The starting design was an 87-residue minibinder set against small ribosomal subunit protein bS6 from Verrucomicrobiota.

Target: MTATASNYKATFILDTRGREESVDDLVEGLKAELASVGAEVTAVENIGRQDFVRTPDVKYTAGVYVQYDFTGSPETPAAVLEKLRLNKLVSHKMIQKA

Starting binder: SLKEETLETYVDFILRLIHAGFFKPAAQMAQGARKFIKENFSDAEELIRVVERMGISRKRAEIIIRFLRGEKEITLESVKELKRKLQ

Here is the predicted structure of the unmutated complex.
């Protein structure tokens, strides 16, 4: 019954437009969402905000880049991606084995 | 295929991170992409075609793939140079 834990790094781009919460609050909320599917977050880094130099004609002109280090089972990364699939805060997501 | 989609996601993020000026995270992700490529692909032309499908010119796809397949250490400076070559 020993579970094999692996280390992962998630990189997310957050769409914070129209939200009143601070970036810190949004980051903490995402940490809880990761925990809900078994991702035990070990570190969080707010990388920074970047406005696009050339705006496409869409509504999205900037993003906040964040990284989460987490542990979990081999199924945990897929569960995280599925949990976030319809989450409008997270516009782009990538998980790597660390 | 899943491996091709994973490569596309790596390239998309690396380019976004480089454009945004986040060179340390870009270098970290590029190292992951390099390991993934070594484990899952053996043909440079296949890699180039996957990147071209993203709407990237062949010239730029070749630059990206040479960087990701290369033997030189990925550093902040090499990532900055990649950005310059793609401009």
């Amino acid at each position: 019954m020993t579970a094999t834990a692996s280390n992962y790094k998630a990189t997310f781009i957050l769409d914070t437009r129209g939200r009143e919460e601070s970036v810190d609050d949004l980051v903490e909320g995402l940490k809880a969402e990761l925990a809900s599917v078994g991702a035990e977050v070990t570190a969080v880094e707010n990388i920074g905000r970047q406005d696009f130099v050339r705006t496409p004609d869409v509504k999205y002109t900037a993003g906040v880049y964040v990284q989460y280090d987490f542990t979990g089972s081999p199924e945990t990364p897929a569960a995280v991606l599925e949990k976030l699939r319809l989450n409008k805060l997270v516009s782009h997501k990538m998980i790597q084995k660390a | 295929s899943l491996k091709e989609e994973t490569l596309e996601t790596y390239v998309d993020f690396i380019l976004r991170l480089i454009h945004a000026g986040f060179f340390k995270p870009a270098a970290q992700m590029a190292q992951g992409a390099r390991k993934f490529i070594k484990e899952n692909f053996s043909d440079a032309e296949e890699l180039i075609r996957v990147v071209e499908r993203m709407g990237i010119s062949r010239k730029r796809a070749e630059i990206i793939i040479r960087f990701l397949r290369g033997e030189k250490e990925i550093t902040l400076e090499s990532v900055k140079e990649l950005k310059r070559k793609l401009q």

Every structure and outcome here was computed, with no affinity measurements behind them.

The binder's first helix lay across the target's strands. Its Phe13 touched the target's Thr11, Ile13, His92, Lys93 and Met94, while its Arg16 hydrogen-bonded to His92. From the following loop, binder Phe22 rested on target Ile47, Gly48, Gln50 and Tyr65, and the second helix contributed Pro25 and Met29.

## Variant 1

With phenylalanine 13 to tyrosine and leucine 17 to methionine installed, the binder was predicted to be far inferior. Both positions had met the target's strands, Leu17 at target Tyr65, but no reliable pose emerged. Burying tyrosine's hydroxyl may have been costly, though the pair obscured the cause.

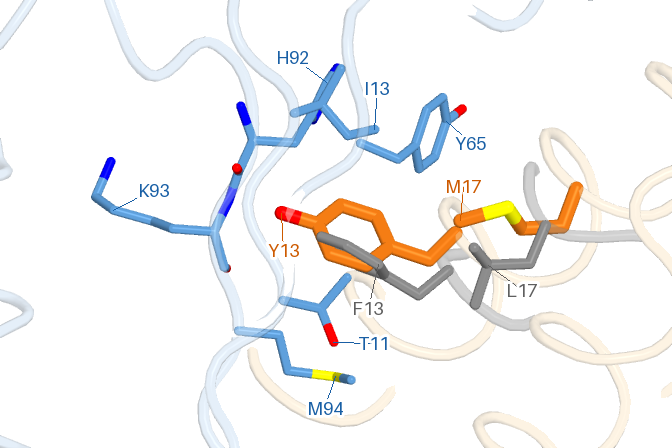
Phenylalanine 13 to tyrosine and leucine 17 to methionine (old side chains gray, new orange) beside target Ile13, Tyr65 and Met94 (blue). Only one of the repeated predictions is pictured each time, with dashes for its possible hydrogen bonds; some don't hold up in repeat predictions, and the text doesn't count them.

## Variant 2

Taken alone, phenylalanine 13 to leucine was expected to bind far less tightly than the running best. The binder no longer docked convincingly. Leucine is hydrophobic too, but probably could not cover the patch from target Thr11 to Met94 as the broad ring had.

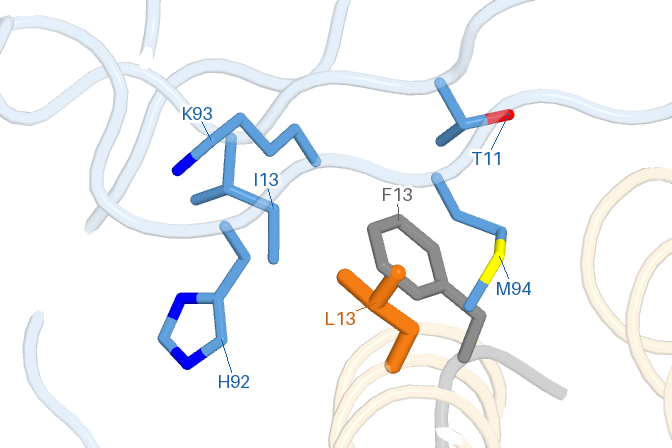
Phenylalanine 13 to leucine beside target Thr11, Ile13 and Met94.

## Variant 3

Predicted affinity after phenylalanine 13 to leucine and phenylalanine 22 to tyrosine was greatly reduced. The pose was uncertain, as with Leu13 alone, so this revealed little about a hydroxyl near target Ile47 and Gly48.

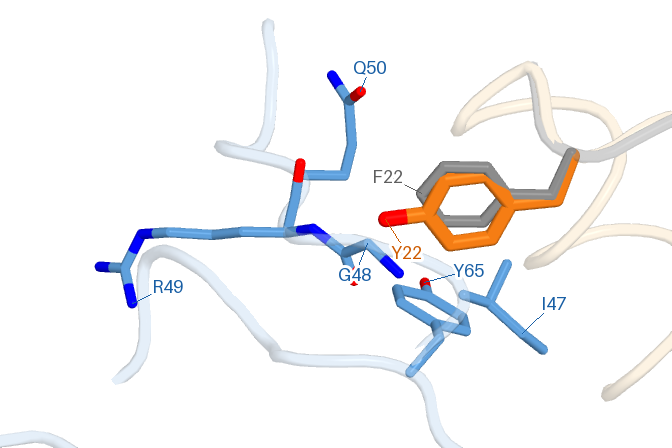
Phenylalanine 22 to tyrosine, overlaid on the earlier pose, beside target Ile47, Gly48 and Tyr65.

## Variant 4

Modelled binding after leucine 17 to methionine was far worse than that of the running best. Leucine had leaned on target Tyr65, whereas methionine gave no dependable placement. That single contact did not explain so large a drop.

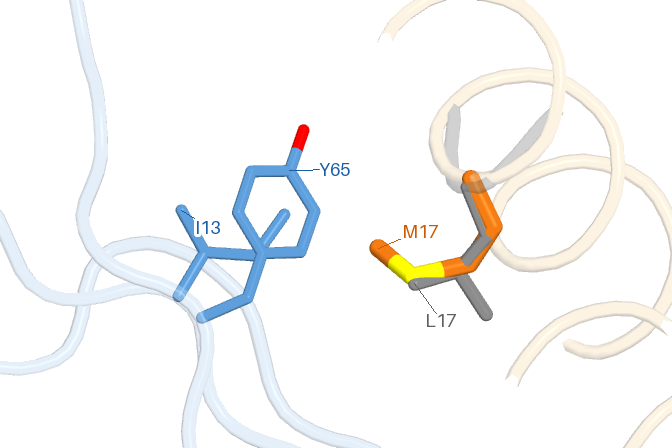
Leucine 17 to methionine, overlaid on the earlier pose, beside target Ile13 and Tyr65.

## Variant 5

The computed interface for alanine 20 to leucine was likely much poorer. Alanine had sat against target Gln50 and Tyr65, and with leucine the pose became doubtful, suggesting too little room for a branched side chain.

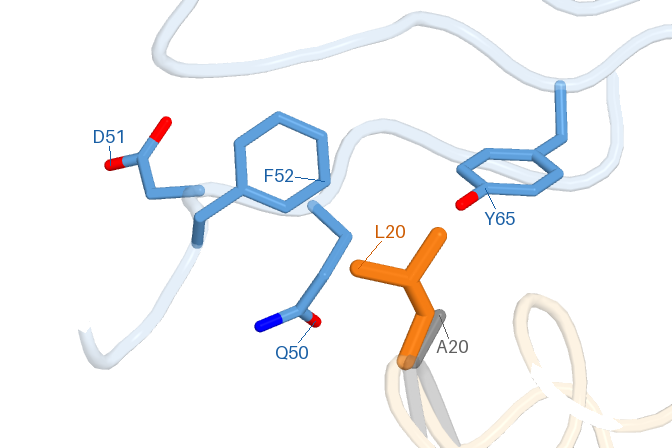
Alanine 20 to leucine, overlaid on the earlier pose, beside target Gln50 and Tyr65.

## Variant 6

With leucine 17 to methionine and histidine 19 to phenylalanine installed, the binder was predicted to be far superior. Met17 kept the contact with target Tyr65, while position 19 traded target Val53 for Tyr60, plausibly a good partner for a nonpolar ring. Binder Leu15 also reached target Val58, and binder Arg60 formed a salt bridge with target Asp57.

Since Met17 alone had fared badly, Phe19 apparently made the difference, although it was never tried without Met17. Both substitutions were carried forward in the new running best.

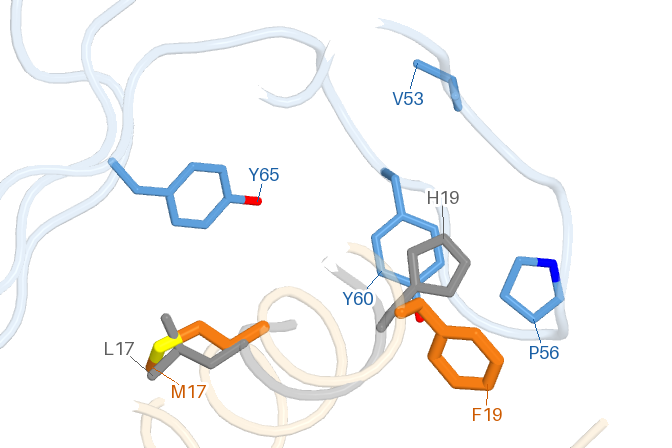
Histidine 19 to phenylalanine and leucine 17 to methionine beside target Val53, Tyr60 and Tyr65.

## Variant 7

Together, arginine 16 to lysine and phenylalanine 22 to tyrosine were expected to bind much less tightly, and no credible pose remained. Arg16 had hydrogen-bonded to target Thr61 and His92 and touched Tyr65. Lysine keeps the charge but lacks arginine's flat, multi-donor tip; the hydroxyl on Tyr22 could equally have mattered.

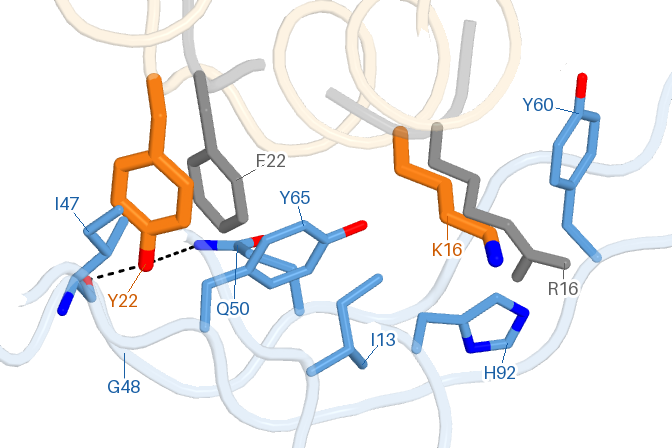
Arginine 16 to lysine and phenylalanine 22 to tyrosine beside target Ile47, Tyr65 and His92.

## Variant 8

Predicted affinity fell sharply after arginine 16 to isoleucine and glycine 32 to alanine, leaving the docking unresolved. Isoleucine could not supply arginine's side-chain hydrogen bonds. Gly32 had only grazed target Gln96, but its replacement could not be ruled out.

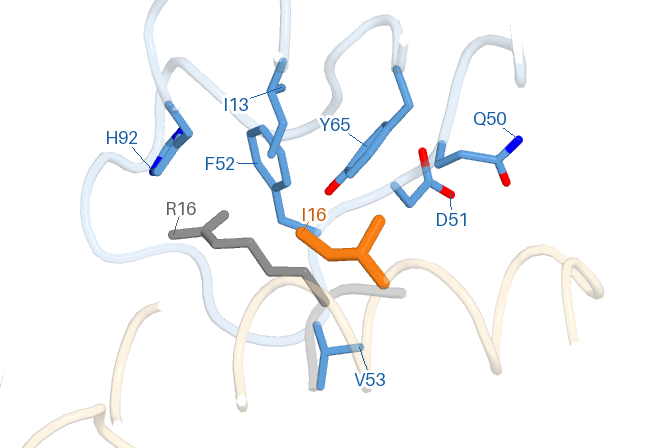
Arginine 16 to isoleucine beside target Ile13, Tyr65 and His92.

## Variant 9

Modelled binding after phenylalanine 13 to leucine and arginine 60 to methionine was much worse, with no settled pose. This removed both the central ring and the charge paired with target Asp57. Leu13 had been damaging before, so the salt bridge's worth stayed unknown.

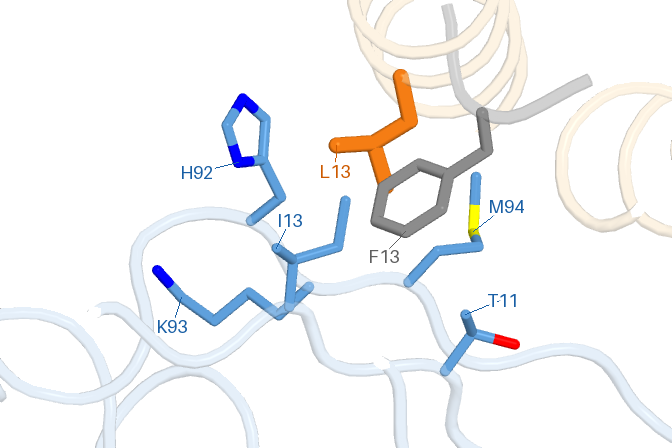
Phenylalanine 13 to leucine beside target Thr11, His92 and Met94.

## Variant 10

The computed interface for threonine 9 to tyrosine and leucine 15 to phenylalanine was likely far weaker. Thr9 had touched target Met94; Leu15 had touched Val58 and made a backbone hydrogen bond to Tyr60. Either larger ring may have crowded the target, and the placement became unreliable.

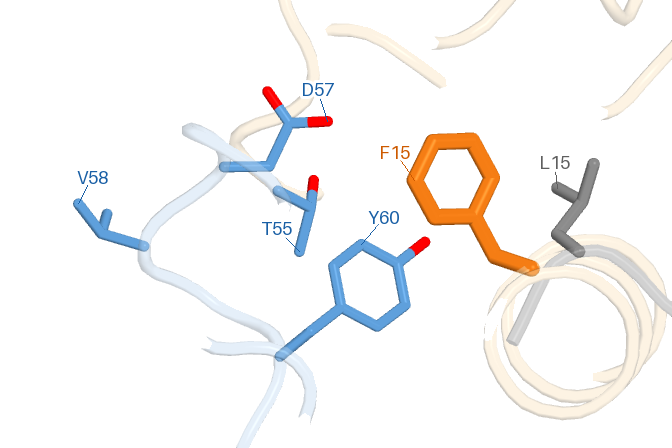
Leucine 15 to phenylalanine beside target Val58 and Tyr60.

## Variant 11

With phenylalanine 13 to alanine and leucine 15 to methionine installed, the binder was predicted to be markedly inferior and lacked a trustworthy pose. Alanine presumably left the patch around target Ile13 and Met94 unfilled, though methionine's effect near Val58 could not be separated.

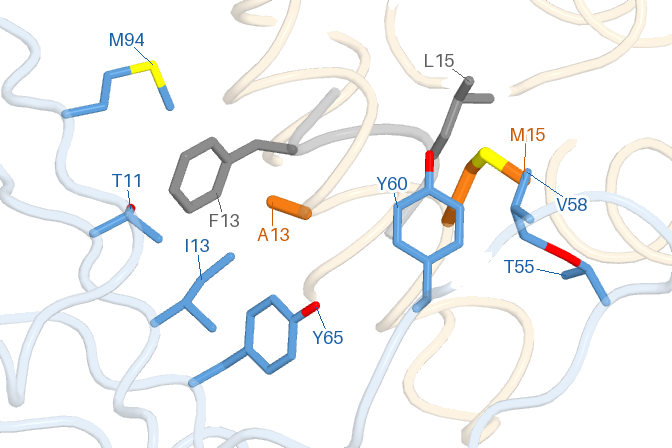
Phenylalanine 13 to alanine and leucine 15 to methionine beside target Ile13, Val58 and Met94.

## Variant 12

The variant combining arginine 16 to alanine and phenylalanine 22 to leucine was expected to bind far more loosely. It gave up the hydrogen-bonding side chain at target His92 and the ring over Ile47 and Gly48. Either loss might explain its uncertain docking.

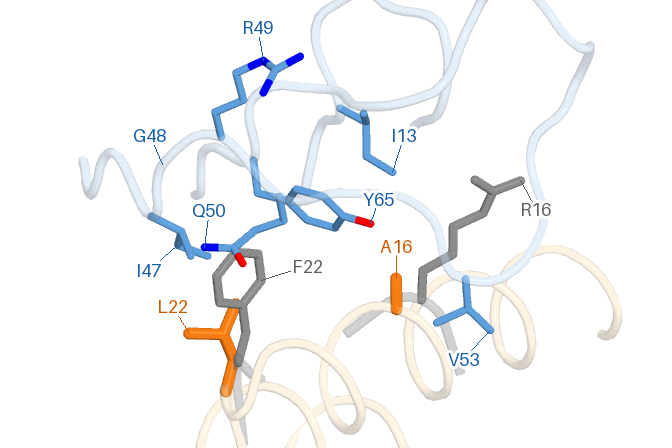
Arginine 16 to alanine and phenylalanine 22 to leucine beside target Ile47, Gly48 and Tyr65.

## Variant 13

Predicted affinity after aspartate 12 to glycine was improved. Aspartate had only brushed target Val58 and His92, and glycine only brushed Tyr60, so these contacts offered little explanation. Perhaps shedding an unpaired charge outweighed glycine's usual cost to a helix. Gly12 joined the running best, in which binder Arg16 now lay against target Tyr60.

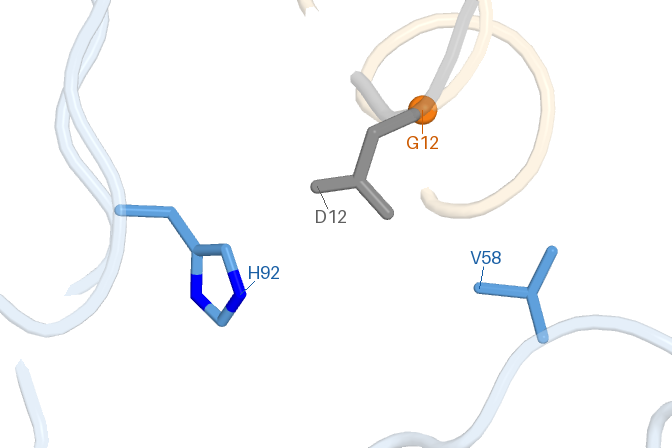
Aspartate 12 to glycine beside target Val58 and His92.

## Variant 14

Modelled binding after arginine 16 to methionine and phenylalanine 22 to asparagine was far worse. Met16 touched target Ile13, Tyr60 and Tyr65 but lost the hydrogen bond to His92. Small, polar Asn22 merely skimmed Ile47 and Gln50, where the ring had covered Ile47, Gly48 and Tyr65. Both losses plausibly contributed.

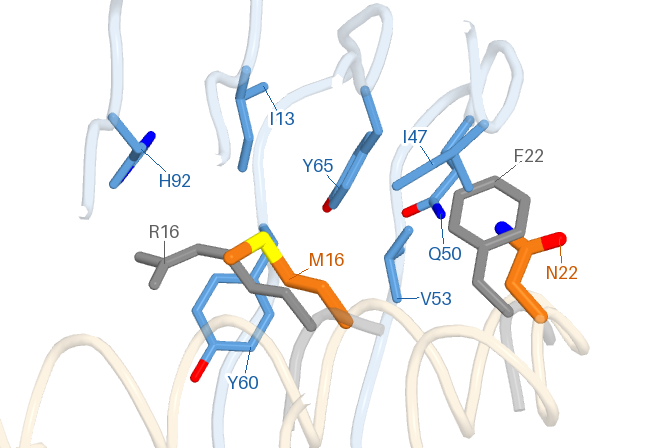
Arginine 16 to methionine and phenylalanine 22 to asparagine beside target Ile47, Tyr65 and His92.

## Variant 15

The computed interface for arginine 16 to phenylalanine and phenylalanine 22 to alanine was likely much poorer, with no convincing pose. A ring at 16 could not donate a hydrogen bond to target His92, and alanine probably left Ile47 and Gly48 uncovered.

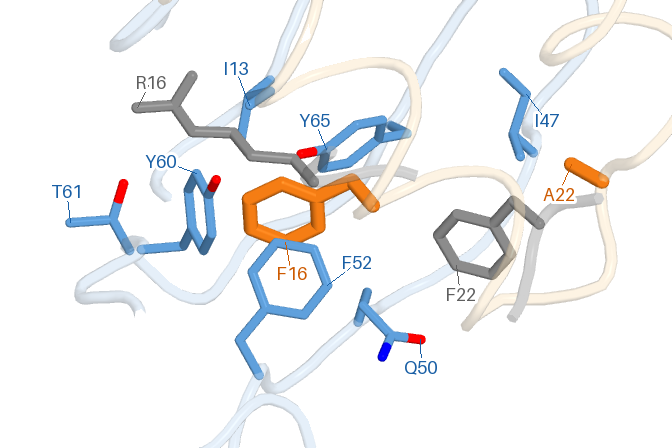
Arginine 16 to phenylalanine and phenylalanine 22 to alanine beside target Ile47, Tyr60 and Tyr65.

## Variant 16

With serine 57 to isoleucine and arginine 60 to lysine installed, the binder was predicted to be about equivalent. Lys60 lost target Pro56 but kept the salt bridge to Asp57, suggesting that either positive side chain served. Position 57 went from a glancing contact to nothing steady, and binder Arg16 exchanged its contact with target Tyr60 for a hydrogen bond to Thr61. Neither substitution was kept.

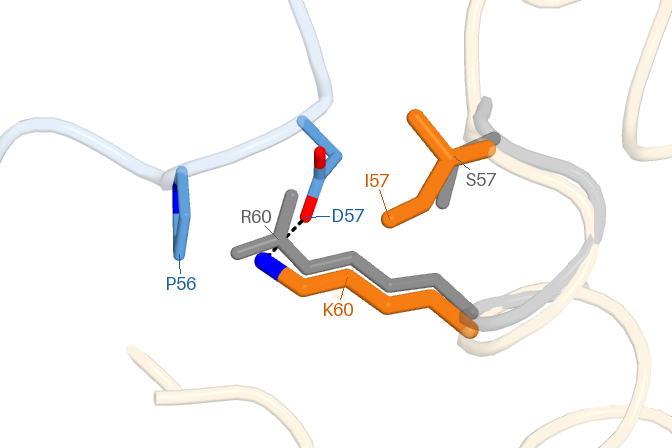
Arginine 60 to lysine and serine 57 to isoleucine beside target Pro56 and Asp57.

## Variant 17

Together, leucine 15 to methionine and phenylalanine 22 to alanine were expected to bind much less tightly. Met15 sat more firmly on target Val58, and binder Gln28 gained target Lys9 and Gln67, but Ala22 made no lasting contact. The missing ring seemed the likelier cause.

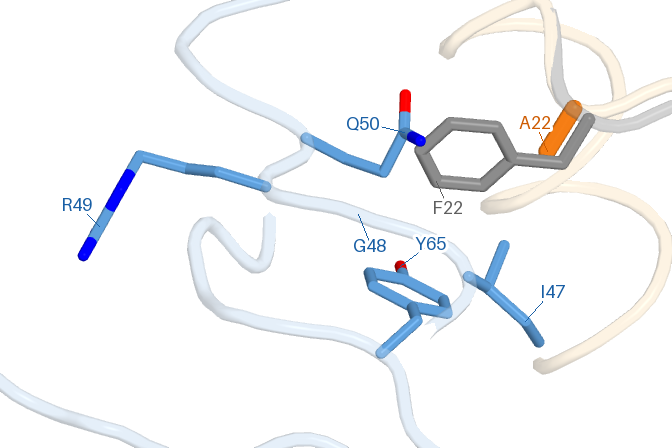
Phenylalanine 22 to alanine beside target Ile47, Gly48 and Tyr65.

## Variant 18

Predicted affinity dropped steeply after arginine 16 to tryptophan and methionine 29 to histidine, and the pose was unreliable. Tryptophan may have been too bulky among target Tyr60, Tyr65 and His92, or histidine too polar for methionine's place on Thr11 and Met94.

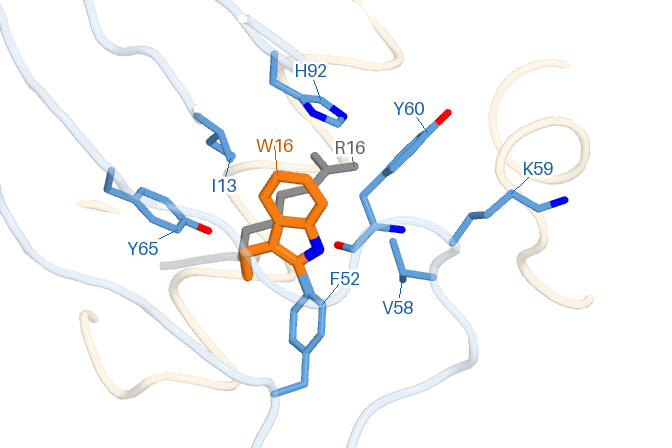
Arginine 16 to tryptophan beside target Tyr60, Tyr65 and His92.

## Variant 19

Modelled binding after phenylalanine 22 to tryptophan and isoleucine 56 to asparagine was far worse, without a clear placement. The larger ring may not have fitted against target Gly48. Ile56 had hardly touched target Asp57 and Val58, but might have supported the binder's own fold.

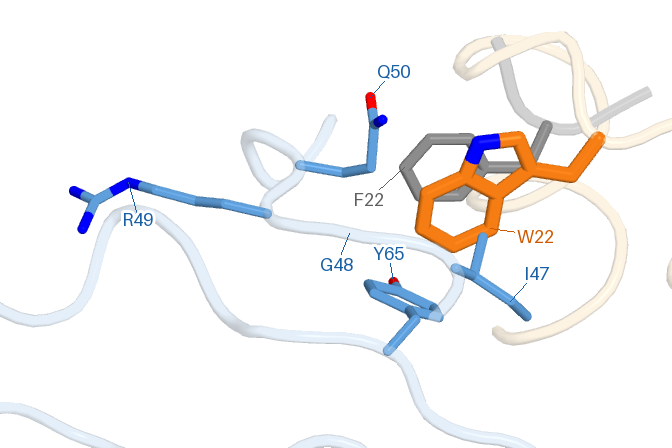
Phenylalanine 22 to tryptophan beside target Ile47, Gly48 and Tyr65.

## The design and its target

The overall best was variant 13, carrying aspartate 12 to glycine, leucine 17 to methionine and histidine 19 to phenylalanine. It had a confidently modelled interface and was predicted to bind far better than the start.

Final binder: SLKEETLETYVGFILRMIFAGFFKPAAQMAQGARKFIKENFSDAEELIRVVERMGISRKRAEIIIRFLRGEKEITLESVKELKRKLQ

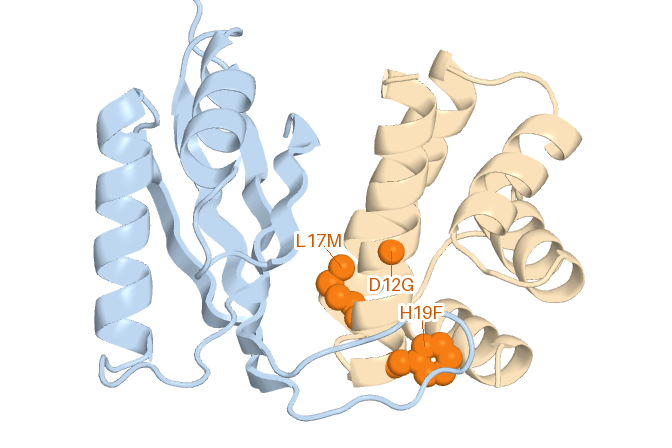
The whole final complex, target pale blue and binder pale orange, with side chains that differ from the start as orange spheres.

The predictions favored a binder with phenylalanine at 13 over target Thr11, Ile13 and Met94, and a small residue at 20 against Gln50. They also favored arginine at 16, hydrogen-bonded to target His92, and phenylalanine at 22 over Ile47, Gly48 and Tyr65, although neither was ever replaced alone. Binder Thr9, Tyr10, Pro25 and Met29 completed the packing on the strands.

Toward the target's loop, glycine was preferred to aspartate at binder position 12, and either arginine or lysine at 60 could pair with target Asp57. Met17 was favored only alongside Phe19, even though Phe19 was not among the final design's main contacts. The changes to avoid, by these predictions, were shrinking Phe13, enlarging Ala20, installing Met17 alone and, less certainly, replacing Arg16 or Phe22 even with close chemical relatives.